Researcher: The target is a secreted NLP/P60 family protein from Actinomycetes: MGGDGPGSYDCSGLTQAAWRSAGVSLPRTTYTQINAGTRVPRSGLAPGDLVFFYSGVSHVGLYIGGGKMIHAPRPGAPVRVAPIDEMPFAGATRPA

The starting antibody Fv is: VH: EVKLQESGGGLVQPGGSLKLSCATSGFTDKYAIMYWVRQTPEKRLEWVAYIVSNGFYTYYPDTVKGRFTISRDNAKNTLYLQMSRLKSEDTAMYYCAREDPHDEIQYWGQGTTVTVSS VL: DIVLTQSPSSLSASLGDTITITCHASQNILKWLSWYQQKPGNIPKLLIYKTSNLYTGVPSRFSGSGSGTGFTLTISSLQPEDIATYYCQQDDRNPITFGGGTKLEIK

How does it sit?

Modeller: Heavy-chain CDR-H2 covers a hydrophobic patch around target L14, L62 and I70, while CDR-H3 meets K68. Light-chain CDR-L3 lies along the target's R74 to R80 stretch. All structures and binding changes here come from computation, not measurement. Numbering is sequential along each chain, and residues without a chain name are the target's.

Researcher: The first trial is heavy-chain I33Y, in CDR-H1, where isoleucine grazes V79, R80 and V81. What happens?

Modeller: It is predicted to be strongly deleterious. No reliable pose emerges, perhaps because the ring needs more room than this spot offers.

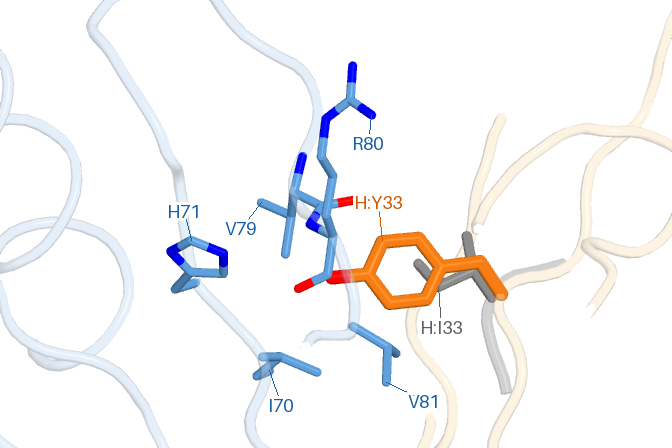
Heavy-chain I33Y near V79, R80 and V81, with the old side chain gray, the new orange and target residues blue. In every panel, a dashed line is a polar contact in that particular model; a bond that most other predictions lack is treated as absent in the text.

Researcher: What about heavy-chain F56W + light-chain W32Y? The phenylalanine rests on L14, A18 and L62, the CDR-L1 tryptophan on R80.

Modeller: The pair is predicted to be neutral, so the start remains the incumbent. Heavy-chain W56 adds A17 and I70, and light-chain Y32 still meets R80. Broader contact brings no evident advantage, though opposing effects could cancel.

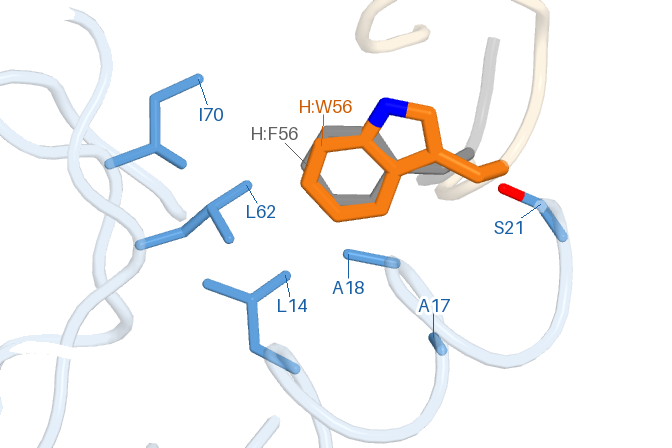
Heavy-chain F56W beside L14, A17, A18, L62 and I70.

Researcher: And heavy-chain F56W + light-chain D92Y, replacing an aspartate that forms a salt bridge with R74?

Modeller: This combination is predicted to be strongly deleterious, and the Fv finds no convincing placement. Since the previous pair tolerates the tryptophan, suspicion falls on the lost charge, though it isn't tested alone.

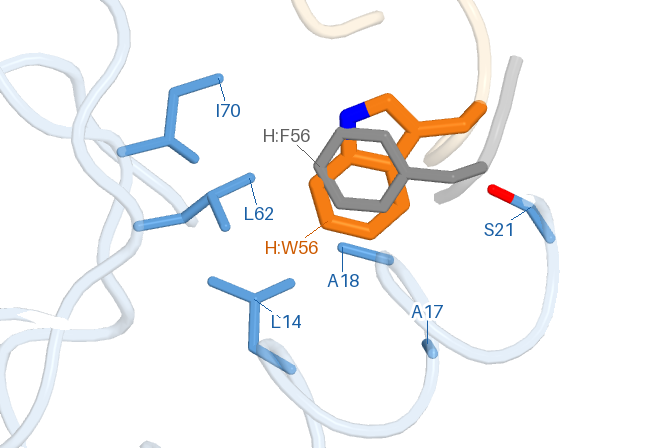
Heavy-chain F56W with L14, A18, S21 and L62.

Researcher: Next is light-chain I96L, in CDR-L3, where isoleucine lies against P78.

Modeller: That is predicted to be strongly beneficial and becomes the incumbent. Leucine keeps P78, and the differences appear elsewhere. Heavy-chain D103 gains a salt bridge with K68, heavy-chain Y31 reaches G65, and heavy-chain I33 settles on V81 as heavy-chain P101 leaves it. Moving the side chain's branch point may let the whole Fv seat better.

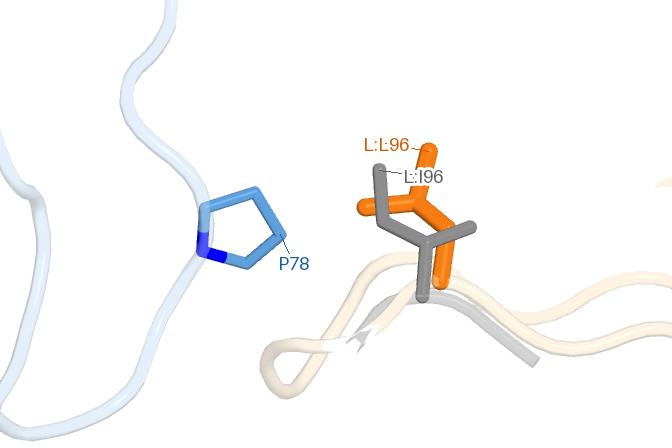
Light-chain I96L beside P78.

Researcher: How does heavy-chain F56W fare alone on this incumbent, whose phenylalanine touches L14, A18, L62 and I70?

Modeller: It is predicted to be deleterious. Tryptophan picks up A17 but gives up I70, suggesting that the smaller ring fits this patch better.

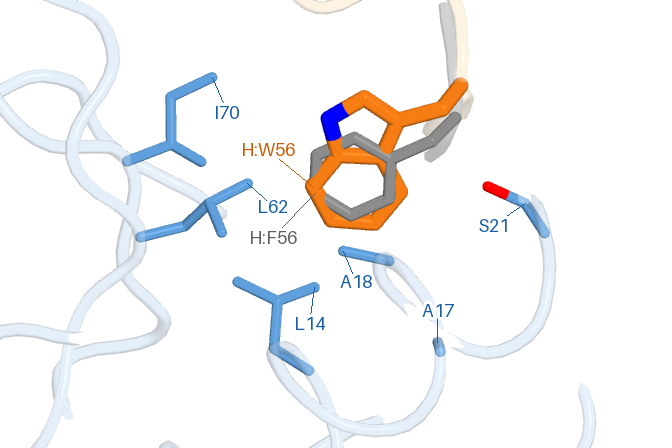
Heavy-chain F56W among L14, A17, A18, L62 and I70.

Researcher: Take heavy-chain S53P + light-chain W32Y. The CDR-H2 serine only brushes I64 and I70, and the tryptophan lies on R80.

Modeller: Together they are predicted to be beneficial, and both join the incumbent. Proline nestles against I70 and V81, while tyrosine only skims R80. A nonpolar ring that also stiffens the loop plausibly suits this surface, but neither substitution can take sole credit.

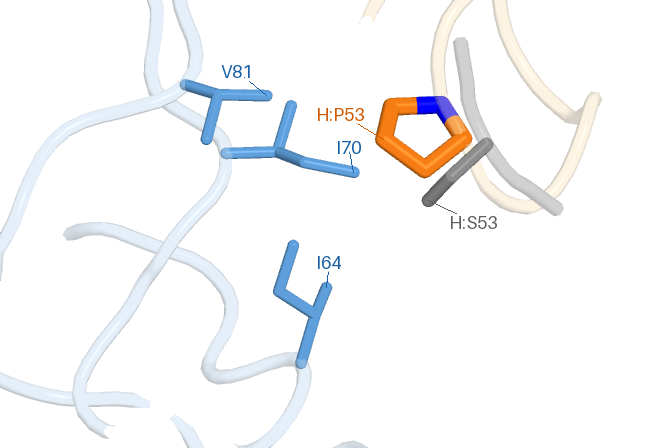
Heavy-chain S53P with I64, I70 and V81.

Researcher: What of heavy-chain F56L + light-chain D92L, at the hydrophobic patch and the R74 salt bridge respectively?

Modeller: They are predicted to be strongly deleterious, leaving no trustworthy pose. Leucine offers less surface than phenylalanine and cannot pair with arginine, so either could be responsible.

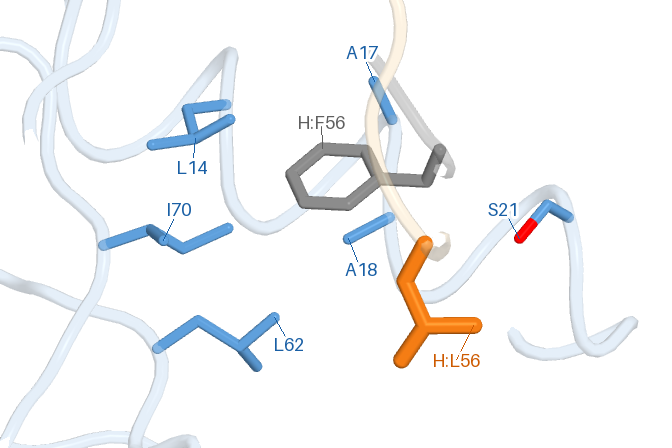
Heavy-chain F56L near L14, A18, L62 and I70.

Researcher: Now heavy-chain Y57F + light-chain D91Y. The CDR-H2 tyrosine contacts Y9, L14 and V79, and the aspartate holds R80 through a salt bridge and a backbone hydrogen bond.

Modeller: The effect is predicted to be strongly deleterious. Heavy-chain F57 keeps its neighbours, whereas light-chain Y91 loses R80 and merely grazes P78. Heavy-chain D103 also slips off V81. The broken R80 pairing is the likelier cause, though the missing hydroxyl may contribute.

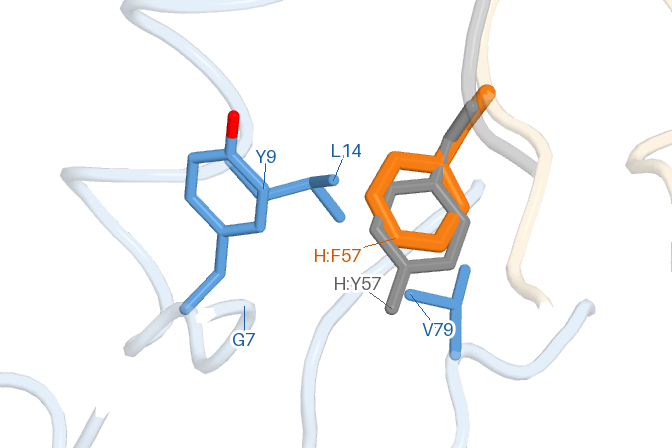
Heavy-chain Y57F with G7, Y9, L14 and V79.

Researcher: And heavy-chain D103V, in CDR-H3? The aspartate pairs with K68 and touches V81.

Modeller: This one is predicted to be strongly deleterious. Valine makes no lasting target contact, and heavy-chain P101 loses its backbone hydrogen bond to K68. Heavy-chain D29 pairs with the lysine instead, apparently without compensating, so the charge's position probably matters.

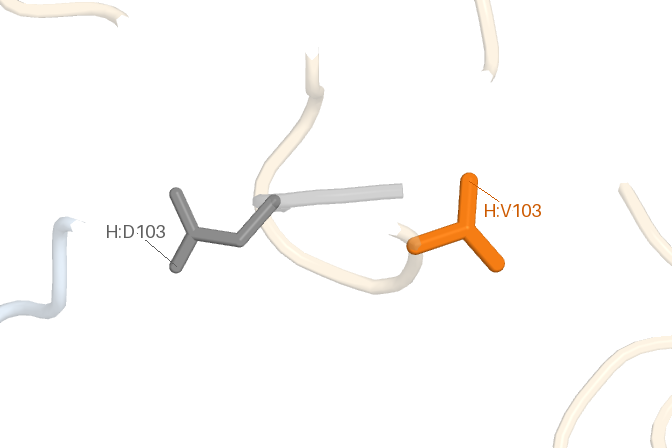
Heavy-chain D103V, with the old binder laid onto the new pose and no target residue close enough to draw.

Researcher: Consider heavy-chain P53S + light-chain R93L. The proline sits on I70 and V81, and the CDR-L3 arginine lies near the like-charged R74.

Modeller: The pair is predicted to be strongly deleterious. Leucine removes the like charge and meets G76, but serine has only glancing contact with I64 and I70, and light-chain N94 loses a hydrogen bond to A77's backbone. Lost proline packing may explain this, although leucine could share the blame.

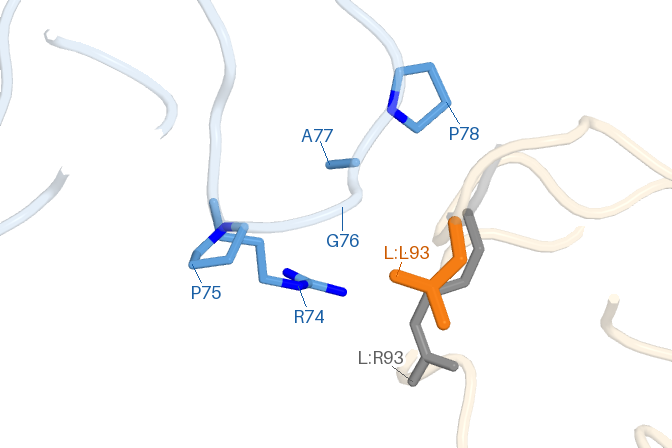
Light-chain R93L beside R74, G76 and P78.

Researcher: What about heavy-chain Y57H + light-chain N94D? The tyrosine lies on Y9, L14 and V79. The asparagine touches P78 and hydrogen-bonds to the G76 and A77 backbone.

Modeller: These are predicted to be strongly deleterious. Histidine keeps the same partners, and aspartate retains P78 and the backbone-to-backbone bond with G76, but the A77 bond goes. Aspartate lacks asparagine's side-chain donor, which may matter, as may histidine's greater polarity on a hydrophobic surface.

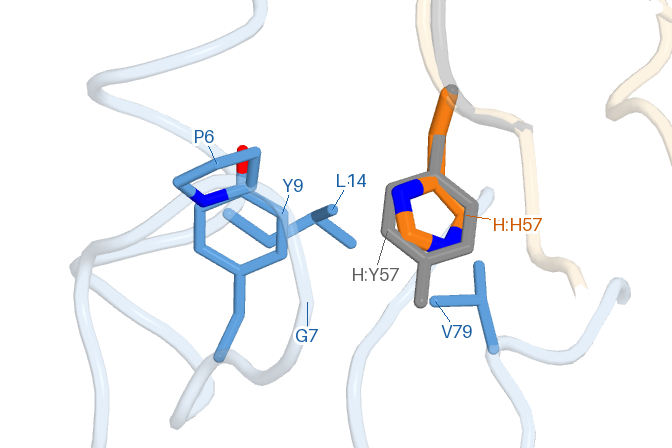
Heavy-chain Y57H near Y9, L14 and V79.

Researcher: And light-chain R93S + N94F, changing the arginine near R74 and that same asparagine along G76 to P78?

Modeller: That too is predicted to be strongly deleterious, with no dependable pose. Phenylalanine's side chain cannot hydrogen-bond to A77 and may crowd the loop, but serine's part is unresolved.

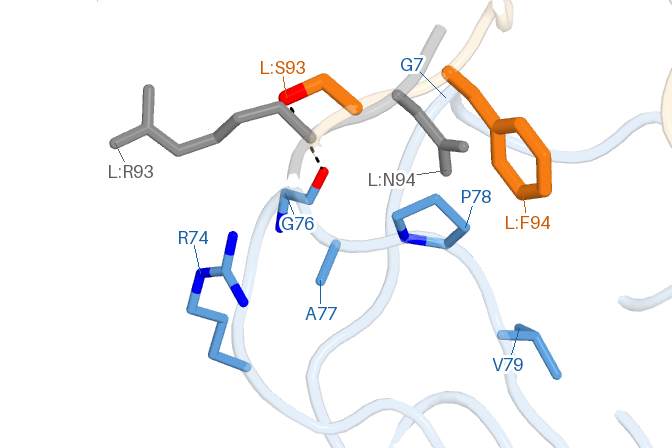
Light-chain R93S + N94F by R74, G76, A77 and P78.

Researcher: What does light-chain R93G do alone, removing the positive charge beside R74?

Modeller: It is predicted to be neutral, and the incumbent stays. Glycine lightly touches G76, A77 and P78. The arginine seems neither essential nor very costly, unless added flexibility offsets reduced repulsion. Its loss alone probably doesn't explain the earlier pairs.

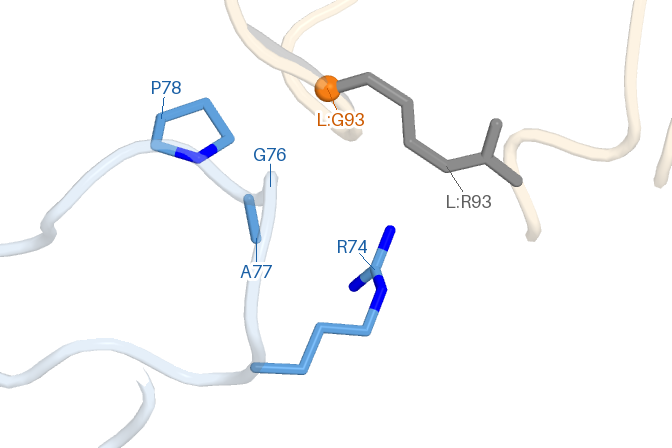
Light-chain R93G with R74, G76, A77 and P78.

Researcher: How about heavy-chain N54F, in CDR-H2, where asparagine just reaches L62 and I70?

Modeller: The substitution is predicted to be deleterious. The ring lands on I64, but heavy-chain Y31 loses G65, G66 and K68. The added bulk may displace that neighbour.

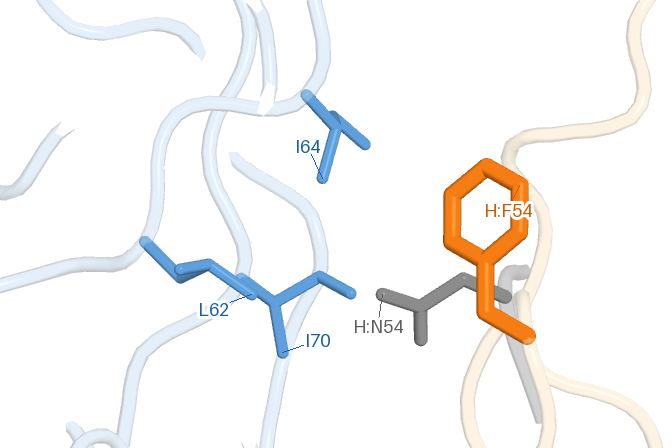
Heavy-chain N54F near L62, I64 and I70.

Researcher: And heavy-chain F56Y, adding a hydroxyl to the ring on L14, A18, L62 and I70?

Modeller: It is predicted to be strongly deleterious. Tyrosine retains only L62, and heavy-chain P101 and D103 lose their bonds to K68. The patch probably accommodates a hydroxyl poorly, shifting the wider interface.

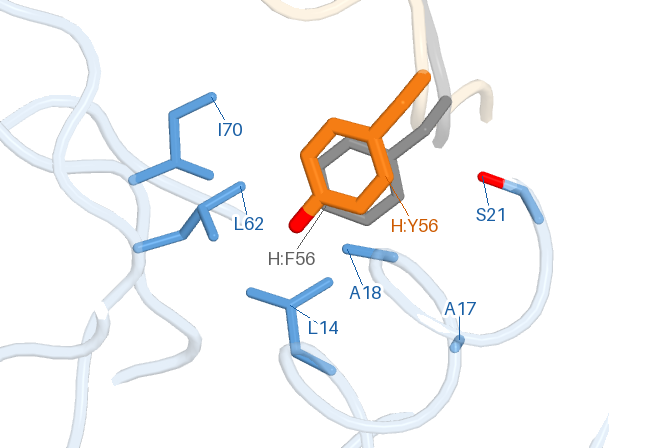
Heavy-chain F56Y among L14, A18, L62 and I70.

Researcher: Which design is best overall?

Modeller: The one carrying heavy-chain S53P and light-chain W32Y + I96L: VH: EVKLQESGGGLVQPGGSLKLSCATSGFTDKYAIMYWVRQTPEKRLEWVAYIVPNGFYTYYPDTVKGRFTISRDNAKNTLYLQMSRLKSEDTAMYYCAREDPHDEIQYWGQGTTVTVSS VL: DIVLTQSPSSLSASLGDTITITCHASQNILKYLSWYQQKPGNIPKLLIYKTSNLYTGVPSRFSGSGSGTGFTLTISSLQPEDIATYYCQQDDRNPLTFGGGTKLEIK

It is predicted to bind much better than the start, with moderate confidence in the modelled interface.

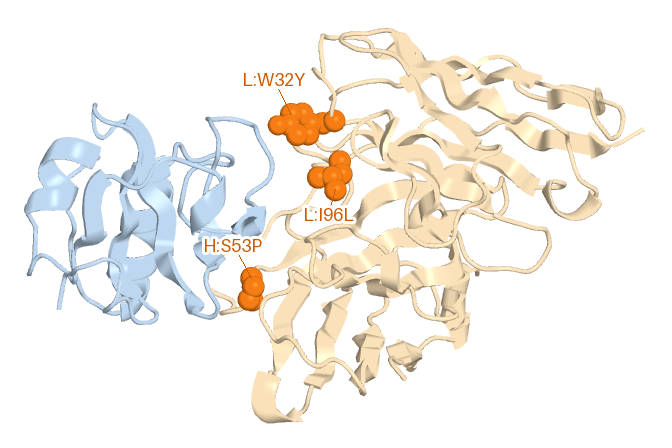
The final complex, with the target pale blue, the binder pale orange and side chains differing from the start as orange spheres.

Researcher: So what does this target want?

Modeller: The predictions favor closely fitted nonpolar side chains: heavy-chain F56 on L14, A18, L62 and I70, heavy-chain I33 on R80 and V81, and light-chain L96 on P78. They also favor acidic partners for the target's basic residues, with heavy-chain D103 facing K68, light-chain D91 facing R80 and light-chain D92 facing R74. Heavy-chain P53 on I70 and V81, heavy-chain Y57 on Y9, L14 and V79, and light-chain N94 donating to A77 look worth keeping, although these, like the light-chain aspartates, are only changed in pairs. Avoid uncharged replacements for those acids, tyrosine at heavy-chain 33, phenylalanine at heavy-chain 54, and tryptophan or tyrosine at heavy-chain 56.